# A helical minibinder against an NHLP leader peptide family protein

The target, a gammaproteobacterial NHLP leader peptide family natural product, or possibly one domain of it: MPLHENWQKMSSELHRVIAQAWLEPDFAEKLKKDPKTTITEFTNGDVFFAEGERVEVDATTFSWRIVQAQDNPLEAVTVIPVPPKPADVTTEELKQWAEEDNGEFSRRFKASCC

The starting binder, 90 residues long: SEEEEEAREELFNMALFFIYYYVLQYLAEEGKKKIFVLLEPKIEKIVRDYLEENKDKYDVLNIDDEDMSEILDKIYEKVEPLVEEYIKNN

This is the structural model for those sequences.
Amino acid sequence: MPLHENWQKMSSELHRVIAQAWLEPDFAEKLKKDPKTTITEFTNGDVFFAEGERVEVDATTFSWRIVQAQDNPLEAVTVIPVPPKPADVTTEELKQWAEEDNGEFSRRFKASCC
Amino acid sequence: SEEEEEAREELFNMALFFIYYYVLQYLAEEGKKKIFVLLEPKIEKIVRDYLEENKDKYDVLNIDDEDMSEILDKIYEKVEPLVEEYIKNN
Repeated sequence: MPLHENWQKMSSELHRVIAQAWLEPDFAEKLKKDPKTTITEFTNGDVFFAEGERVEVDATTFSWRIVQAQDNPLEAVTVIPVPPKPADVTTEELKQWAEEDNGEFSRRFKASCC
Repeated sequence: SEEEEEAREELFNMALFFIYYYVLQYLAEEGKKKIFVLLEPKIEKIVRDYLEENKDKYDVLNIDDEDMSEILDKIYEKVEPLVEEYIKNN
């Protein structure tokens, strides 16, 4: 199964999710409450999670990670970073990035992964 | 340099994230999600070892998409048989 072949698309879609969360407070709230459904629907299934997989949002970190759950060491948690919106990004830039990641997100914010 | 050290850590975390994500998806399809915890440290070592062994092959300050794709492909080649072994034996 060539799961690793889609990393570029997955990265791009995850950048769109962050941009949309910065752009729309209602989306950010949905993302916090139900990240799996919100991400899957927003990306039209291009980013998806296995049934039962735990996904959490973290506003205090800049890195994507998969860690052991603190309450159950046998479970993994996928952590999606949604840091505070940078002060120097415009609404027009956010709309553009939420629609299509053009590479500017990565150049400007080394918070995509890692 | 300090800049290069930071870039190496970013590359490691990025590679680790995508490899872990794909392994979790594979395990979930096989109904074996719980064995991820057994694989986690072994996968981390494979990722770390590949990047260290090949540190002169890549300019860590200028990793492009082709470099990243090659890194993930080469790591996954080593990781996939390990995952299949654990699925079979657990």

The target's site combined a helical stretch (L3, H4, W7, Q8, M10), strand residues around I66, and loops bearing F48, E53, L74 and C114. Every structure and outcome here came from prediction, and nothing was measured.

Each candidate was compared with the parent sequence, the best design up to that point. Swaps always name binder residues, and their contact partners belong to the target.

## Around the target's H4, W7 and M10

The first candidate carried D73E and E80Q in helix 3. D73 had hydrogen-bonded to the target's H4, while E80 had no steady partner. The model said the pair left the interface about as strong, and the parent stayed. Neither new residue held a contact, suggesting that the H4 bond was dispensable here.

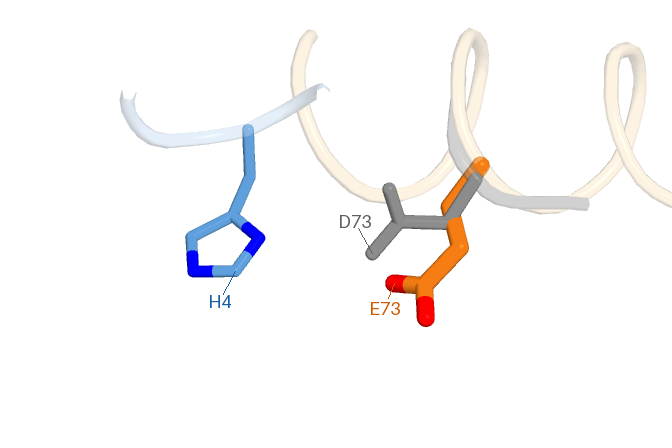
D73E beside the target's H4, with the old side chain gray, the new one orange and target residues blue. Throughout, dashed lines are the polar contacts of just the one model drawn; the text follows the consensus of the predictions, so the two can differ.

E10M and F18Y changed helix 1, where E10 had grazed the target's K110 and C114, and F18 had rested on W7, M10 and C113. Given these swaps, the model expected essentially unaltered binding, so neither was kept. Y18 still met W7 and M10, trading C113 for C114, and the methionine only brushed K110. Tyrosine's ring probably did the same job as phenylalanine's.

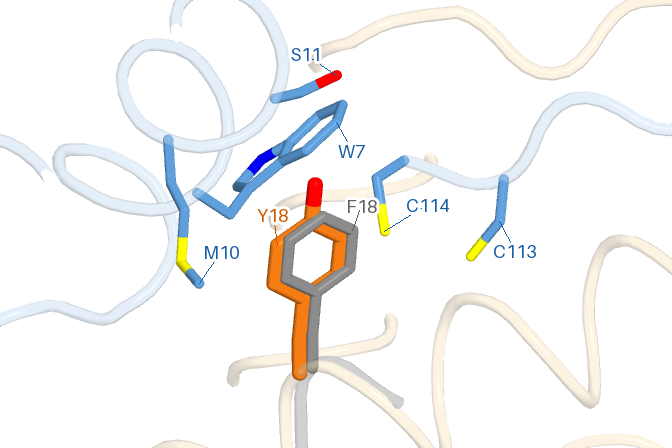
F18Y with the target's W7, M10, S11, C113 and C114.

## Beside F48 and I66

Y20M and Y21F replaced neighbouring helix 1 tyrosines. Y20 had touched the target's I66, and Y21 had lain against M10 and F49, hydrogen-bonding to the F48 backbone. The predicted effect on binding was an improvement, and both swaps entered the parent sequence. M20 retained I66, while F21 lost the hydrogen bond but added T78. Elsewhere, binder K33 gained a salt bridge to E75, though contacts with C113 lapsed. Better nonpolar packing may have helped, but neither swap could be credited alone.

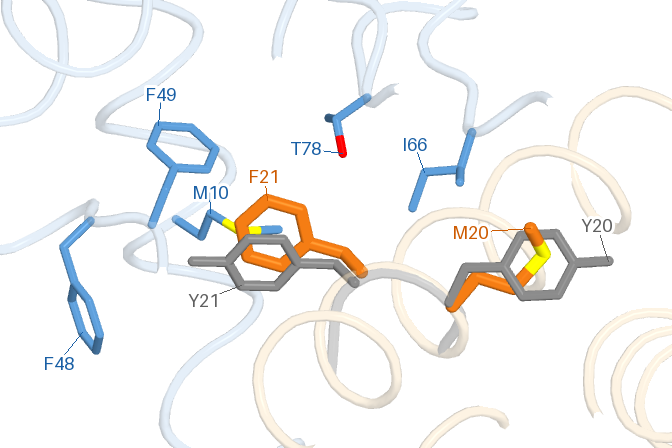
Y20M and Y21F with the target's M10, F48, F49, I66 and T78.

E6K and Q25I came next, also in helix 1. E6 had no steady partner, whereas Q25 had touched the target's F48 and E53 and hydrogen-bonded to the F48 backbone. The model said the pair greatly weakened the interface, and both were dropped. No reliable pose emerged. Isoleucine cannot make glutamine's side-chain hydrogen bonds, a possible cause, although E6K could have contributed.

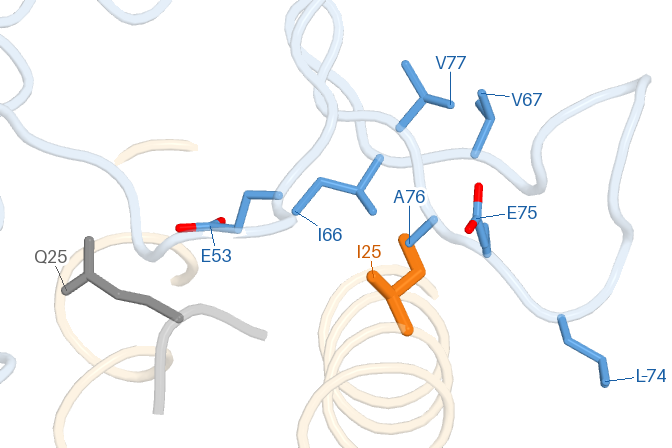
Q25I, laid onto the parent's pose, with target residues including E53, I66 and L74.

## The target's N-terminus and strands

Y22D altered helix 1, where Y22 had leaned on the target's L3 and M10, and E40M replaced a helix 2 residue without steady contacts. Given this pair, the model expected improved binding, and the candidate became the parent. D22 hydrogen-bonded to H4 and to the backbone of L3 and H4, while M40 reached I66 and V67. The K33 salt bridge disappeared. Both swaps plausibly helped: aspartate suits the exposed backbone NH groups at a helix's start, and methionine suits nonpolar strand residues.

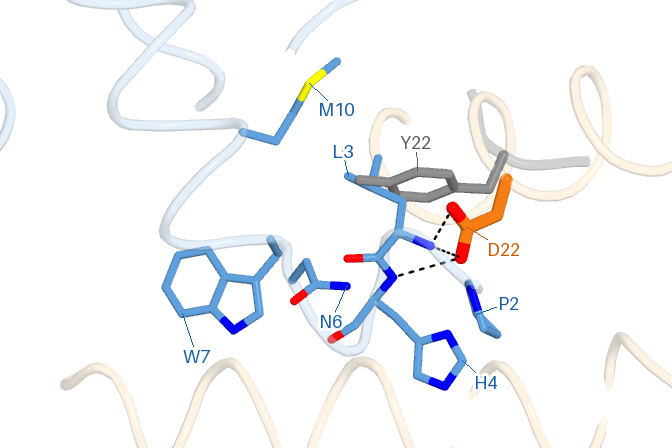
Y22D with target residues including P2, L3, H4 and M10.

Another candidate combined E6T with V37R. E6 still lacked a partner, but V37, in helix 2, had nestled against the target's Q68, L74 and E75. The predicted effect was a large reduction in binding, and the parent stood. The binder shifted, neither new residue held a contact, and M14 lost the target's W7. Arginine was perhaps too long and charged for valine's place, though E6T could not be cleared.

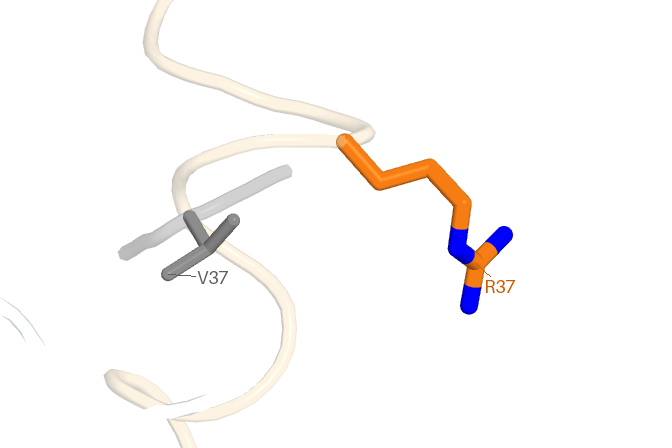
V37R, with the old binder laid onto the new pose and no target residue near enough to draw.

F18Y and D22Y were then combined. F18 had touched the target's L3, W7, M10 and S11, and D22 had hydrogen-bonded to L3 and H4. The model said these swaps severely weakened the interface, so they were discarded. It could not place the binder with confidence. Because F18Y had been tolerated earlier, losing aspartate's bonds seemed the likelier cause. Yet earlier parents had docked with Y22, so any such dependence probably reflected the surrounding sequence.

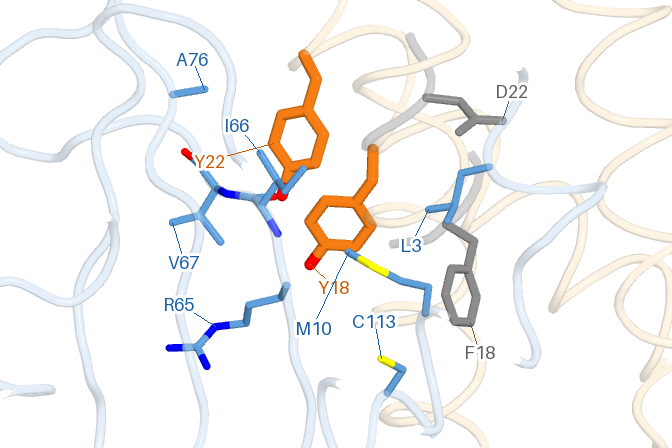
F18Y and D22Y, laid onto the parent's pose, with target residues including L3, M10 and I66.

## The central patch and its edges

F17S and K33H changed helices 1 and 2, respectively. F17 had spanned the target's L14, W64, R65, I66 and C113, and K33 had hydrogen-bonded to the G52 backbone. Given these swaps, the model expected diminished binding, and neither was retained. S17 reached only W64, bonding to its backbone, and H33 merely touched G52. Binder F18 and F21 gained contact with W64, but probably could not make up for the missing ring.

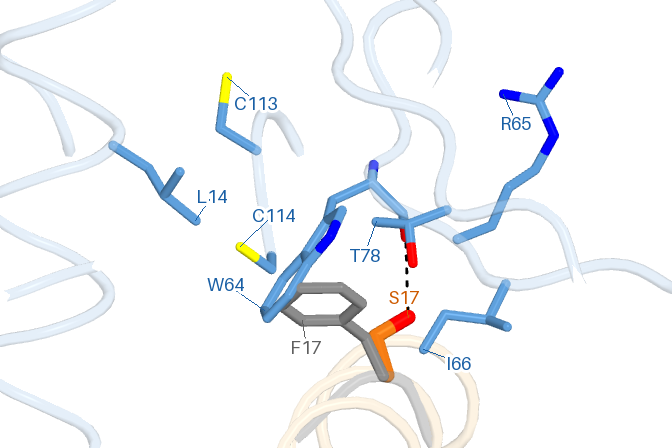
F17S with target residues including L14, W64, R65 and I66.

M20Q was paired with D65N in helix 3. M20 had touched the target's I66, and D65 had lain against W7 and Q8, hydrogen-bonding to Q8. The predicted effect was roughly neutral, leaving the parent in place. Both replacements kept those contacts, although binder M40 lost I66. Position 20 therefore seemed permissive, and the Q8 bond apparently needed no negative charge.

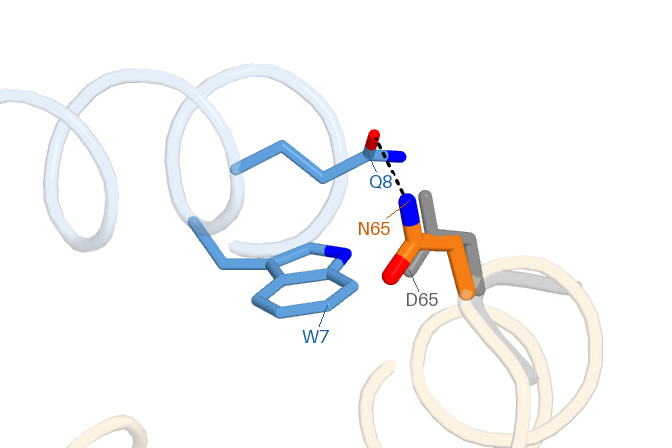
D65N with the target's W7 and Q8.

F21R and Y76W followed. F21 had contacted the target's L3, M10 and F49, while Y76, in helix 3, had touched H4. The model said the pair strengthened the interface, and both were carried forward. R21 kept L3 and M10 and hydrogen-bonded to the F48 backbone, which binder Q25 stopped doing. W76 covered P2 as well as H4. Arginine's greasy stem and polar tip may have suited this boundary, and tryptophan offered a broader ring, but their contributions were not separated.

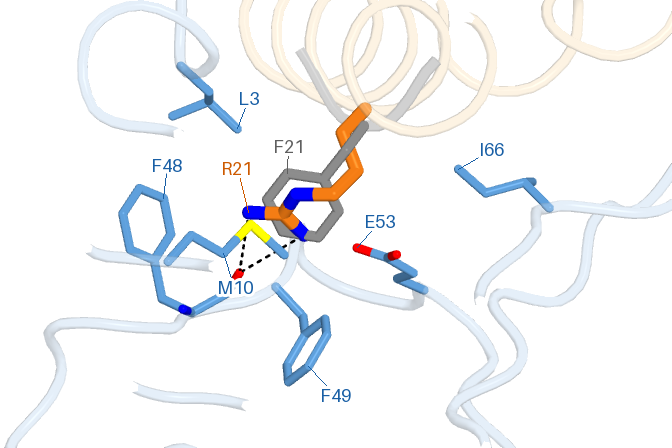
F21R with target residues including L3, M10, F48 and F49.

## The rim around W7

M14Y in helix 1 accompanied D73N. M14 had touched the target's W7 and C114, and D73 was again hydrogen-bonded to H4. Given both swaps, the model expected much the same binding, so the parent remained. Y14 kept methionine's partners and added a hydrogen bond to S11, while N73 preserved the H4 bond. The added bond may only have repaid the cost of displacing water.

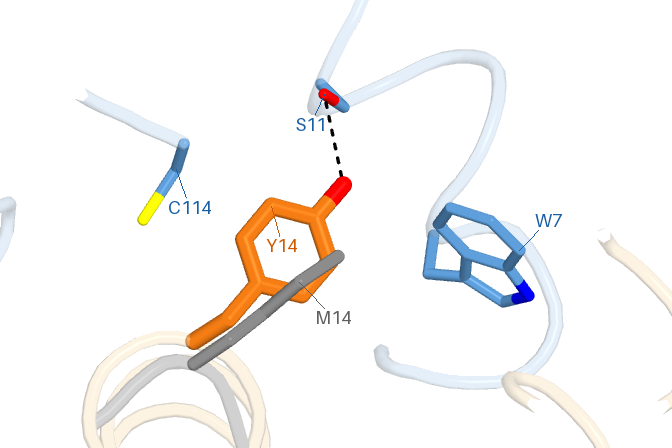
M14Y with the target's W7, S11 and C114.

F18Y returned alongside D65P. F18 had rested on the target's W7, M10, W64 and C114, and D65 on W7 and Q8, with a hydrogen bond to Q8. The predicted effect was about neutral, and neither swap was adopted. Y18 held only W7 and M10, while P65 touched W7 and Q8 without the bond. Covering W7 apparently mattered more than bonding to Q8.

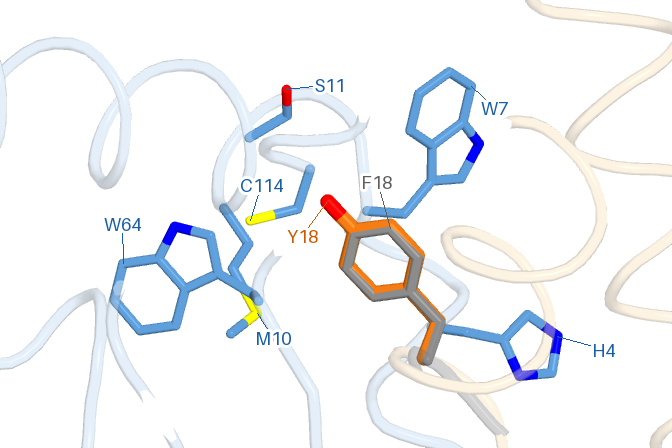
F18Y with target residues including W7, M10, W64 and C114.

## The strand face and neighbouring loops

K34E and M40F both fell in helix 2, where K34 had skimmed the target's L74 and M40 had touched V67. The model said the pair weakened the interface, and it was set aside. E34 had no steady partner, while F40 still met V67. These small contact changes did not explain the decline.

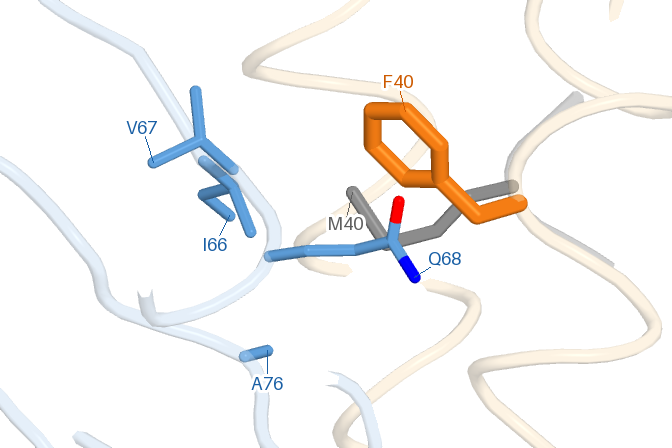
M40F with the target's I66, V67, Q68 and A76.

M14I came with R21M. M14 had contacted the target's W7 and C114, while R21 had touched L3 and M10 and bonded to the F48 backbone. Given these swaps, the model expected diminished binding, and the parent was kept. I14 lost its contacts, perhaps lacking the reach of methionine or tyrosine. M21 touched L3 and I66 but gave up the bond and M10, which every other residue tried there had reached.

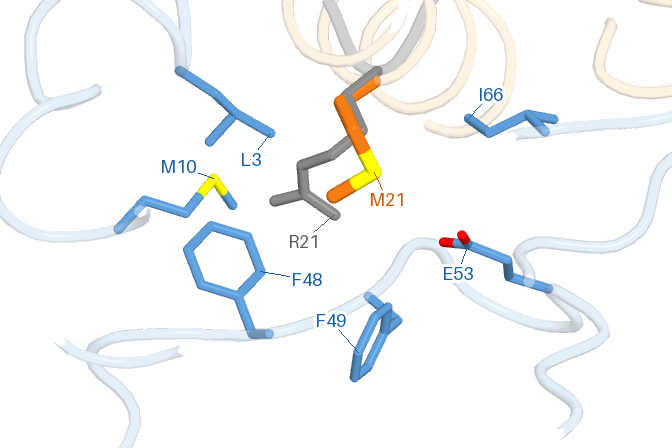
R21M with target residues including L3, M10, F48 and I66.

E10D and F17Q shared a candidate. E10 had only grazed the target's K110, whereas F17 had covered M10, W64, R65 and I66. The predicted effect was a large reduction in binding, and both were rejected. No dependable pose was found. As with serine, a polar replacement probably served this largely nonpolar patch poorly, although F17Q was not tested alone.

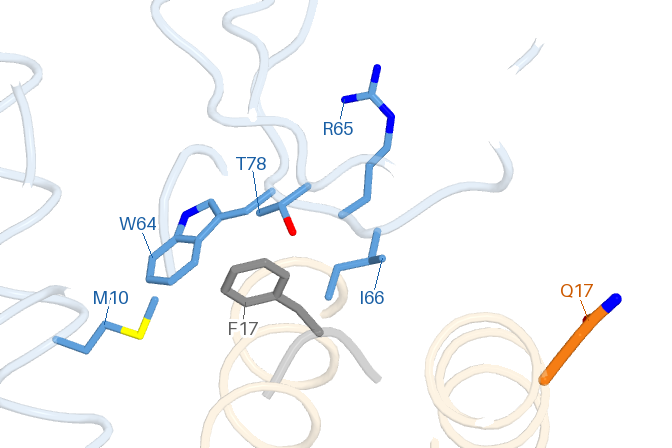
F17Q, laid onto the parent's pose, with the target's M10, W64, R65, I66 and T78.

R21Y was combined with L24N in helix 1. R21 had touched the target's L3 and M10 and bonded to the F48 backbone, and L24 had leaned on E53. The model said the pair weakened the interface, so the parent stayed. Y21 kept M10 and the backbone bond, and N24 hydrogen-bonded to E53. However, position 21 lost L3 and binder W76 lost P2, suggesting that looser packing at the target's N-terminus outweighed the added hydrogen bonding.

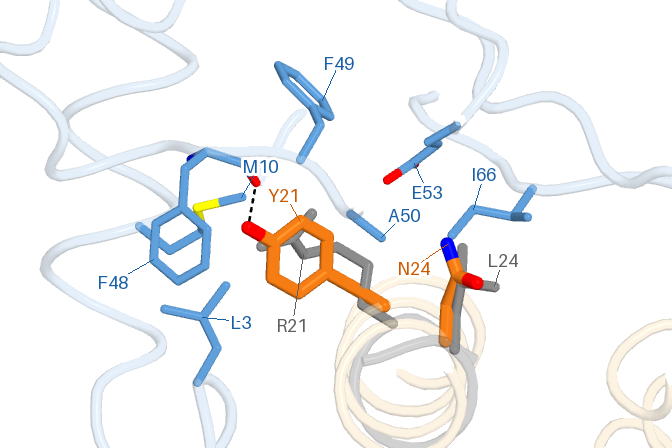
R21Y and L24N with target residues including L3, M10, F48 and E53.

## What the target wants

The best design carried Y20M, Y21R, Y22D, E40M and Y76W, and was predicted to bind far better than the start, with a confidently modelled interface: SEEEEEAREELFNMALFFIMRDVLQYLAEEGKKKIFVLLMPKIEKIVRDYLEENKDKYDVLNIDDEDMSEILDKIWEKVEPLVEEYIKNN

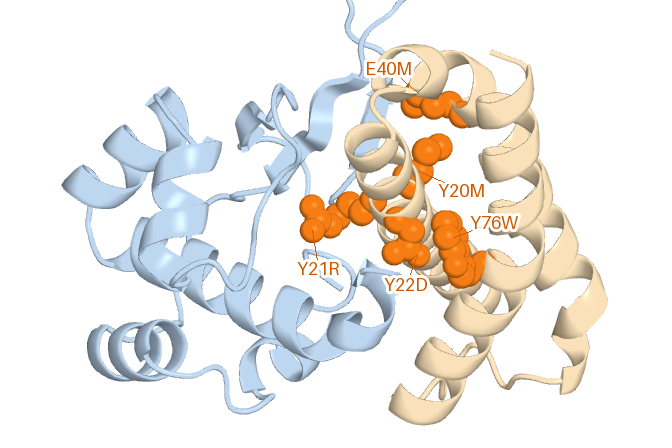
The whole final complex, with the target pale blue, the binder pale orange and side chains differing from the start as orange spheres.

Because swaps came in pairs, individual preferences remained inferences. The predictions favored aromatic rings at binder positions 17 and 18 over the target's W7, M10, W64 and I66, with methionine or tyrosine at 14. Binder M68, S69 and L72 also met W7 but were never varied.

At the target's N-terminus, they favored aspartate at binder position 22 for backbone hydrogen bonds, tryptophan at 76 against P2 and H4, and arginine at 21 bridging L3, M10 and the F48 backbone. Along the strands, they favored compact V37 and flexible M40 beside the untested F36. Binder positions 20, 65 and 73 tolerated several side chains.

The predictions argued against polar residues at 17, arginine at 37, isoleucine at 14 or 25, and restoring tyrosine at 22. Extra hydrogen bonds alone did not reliably improve predicted binding.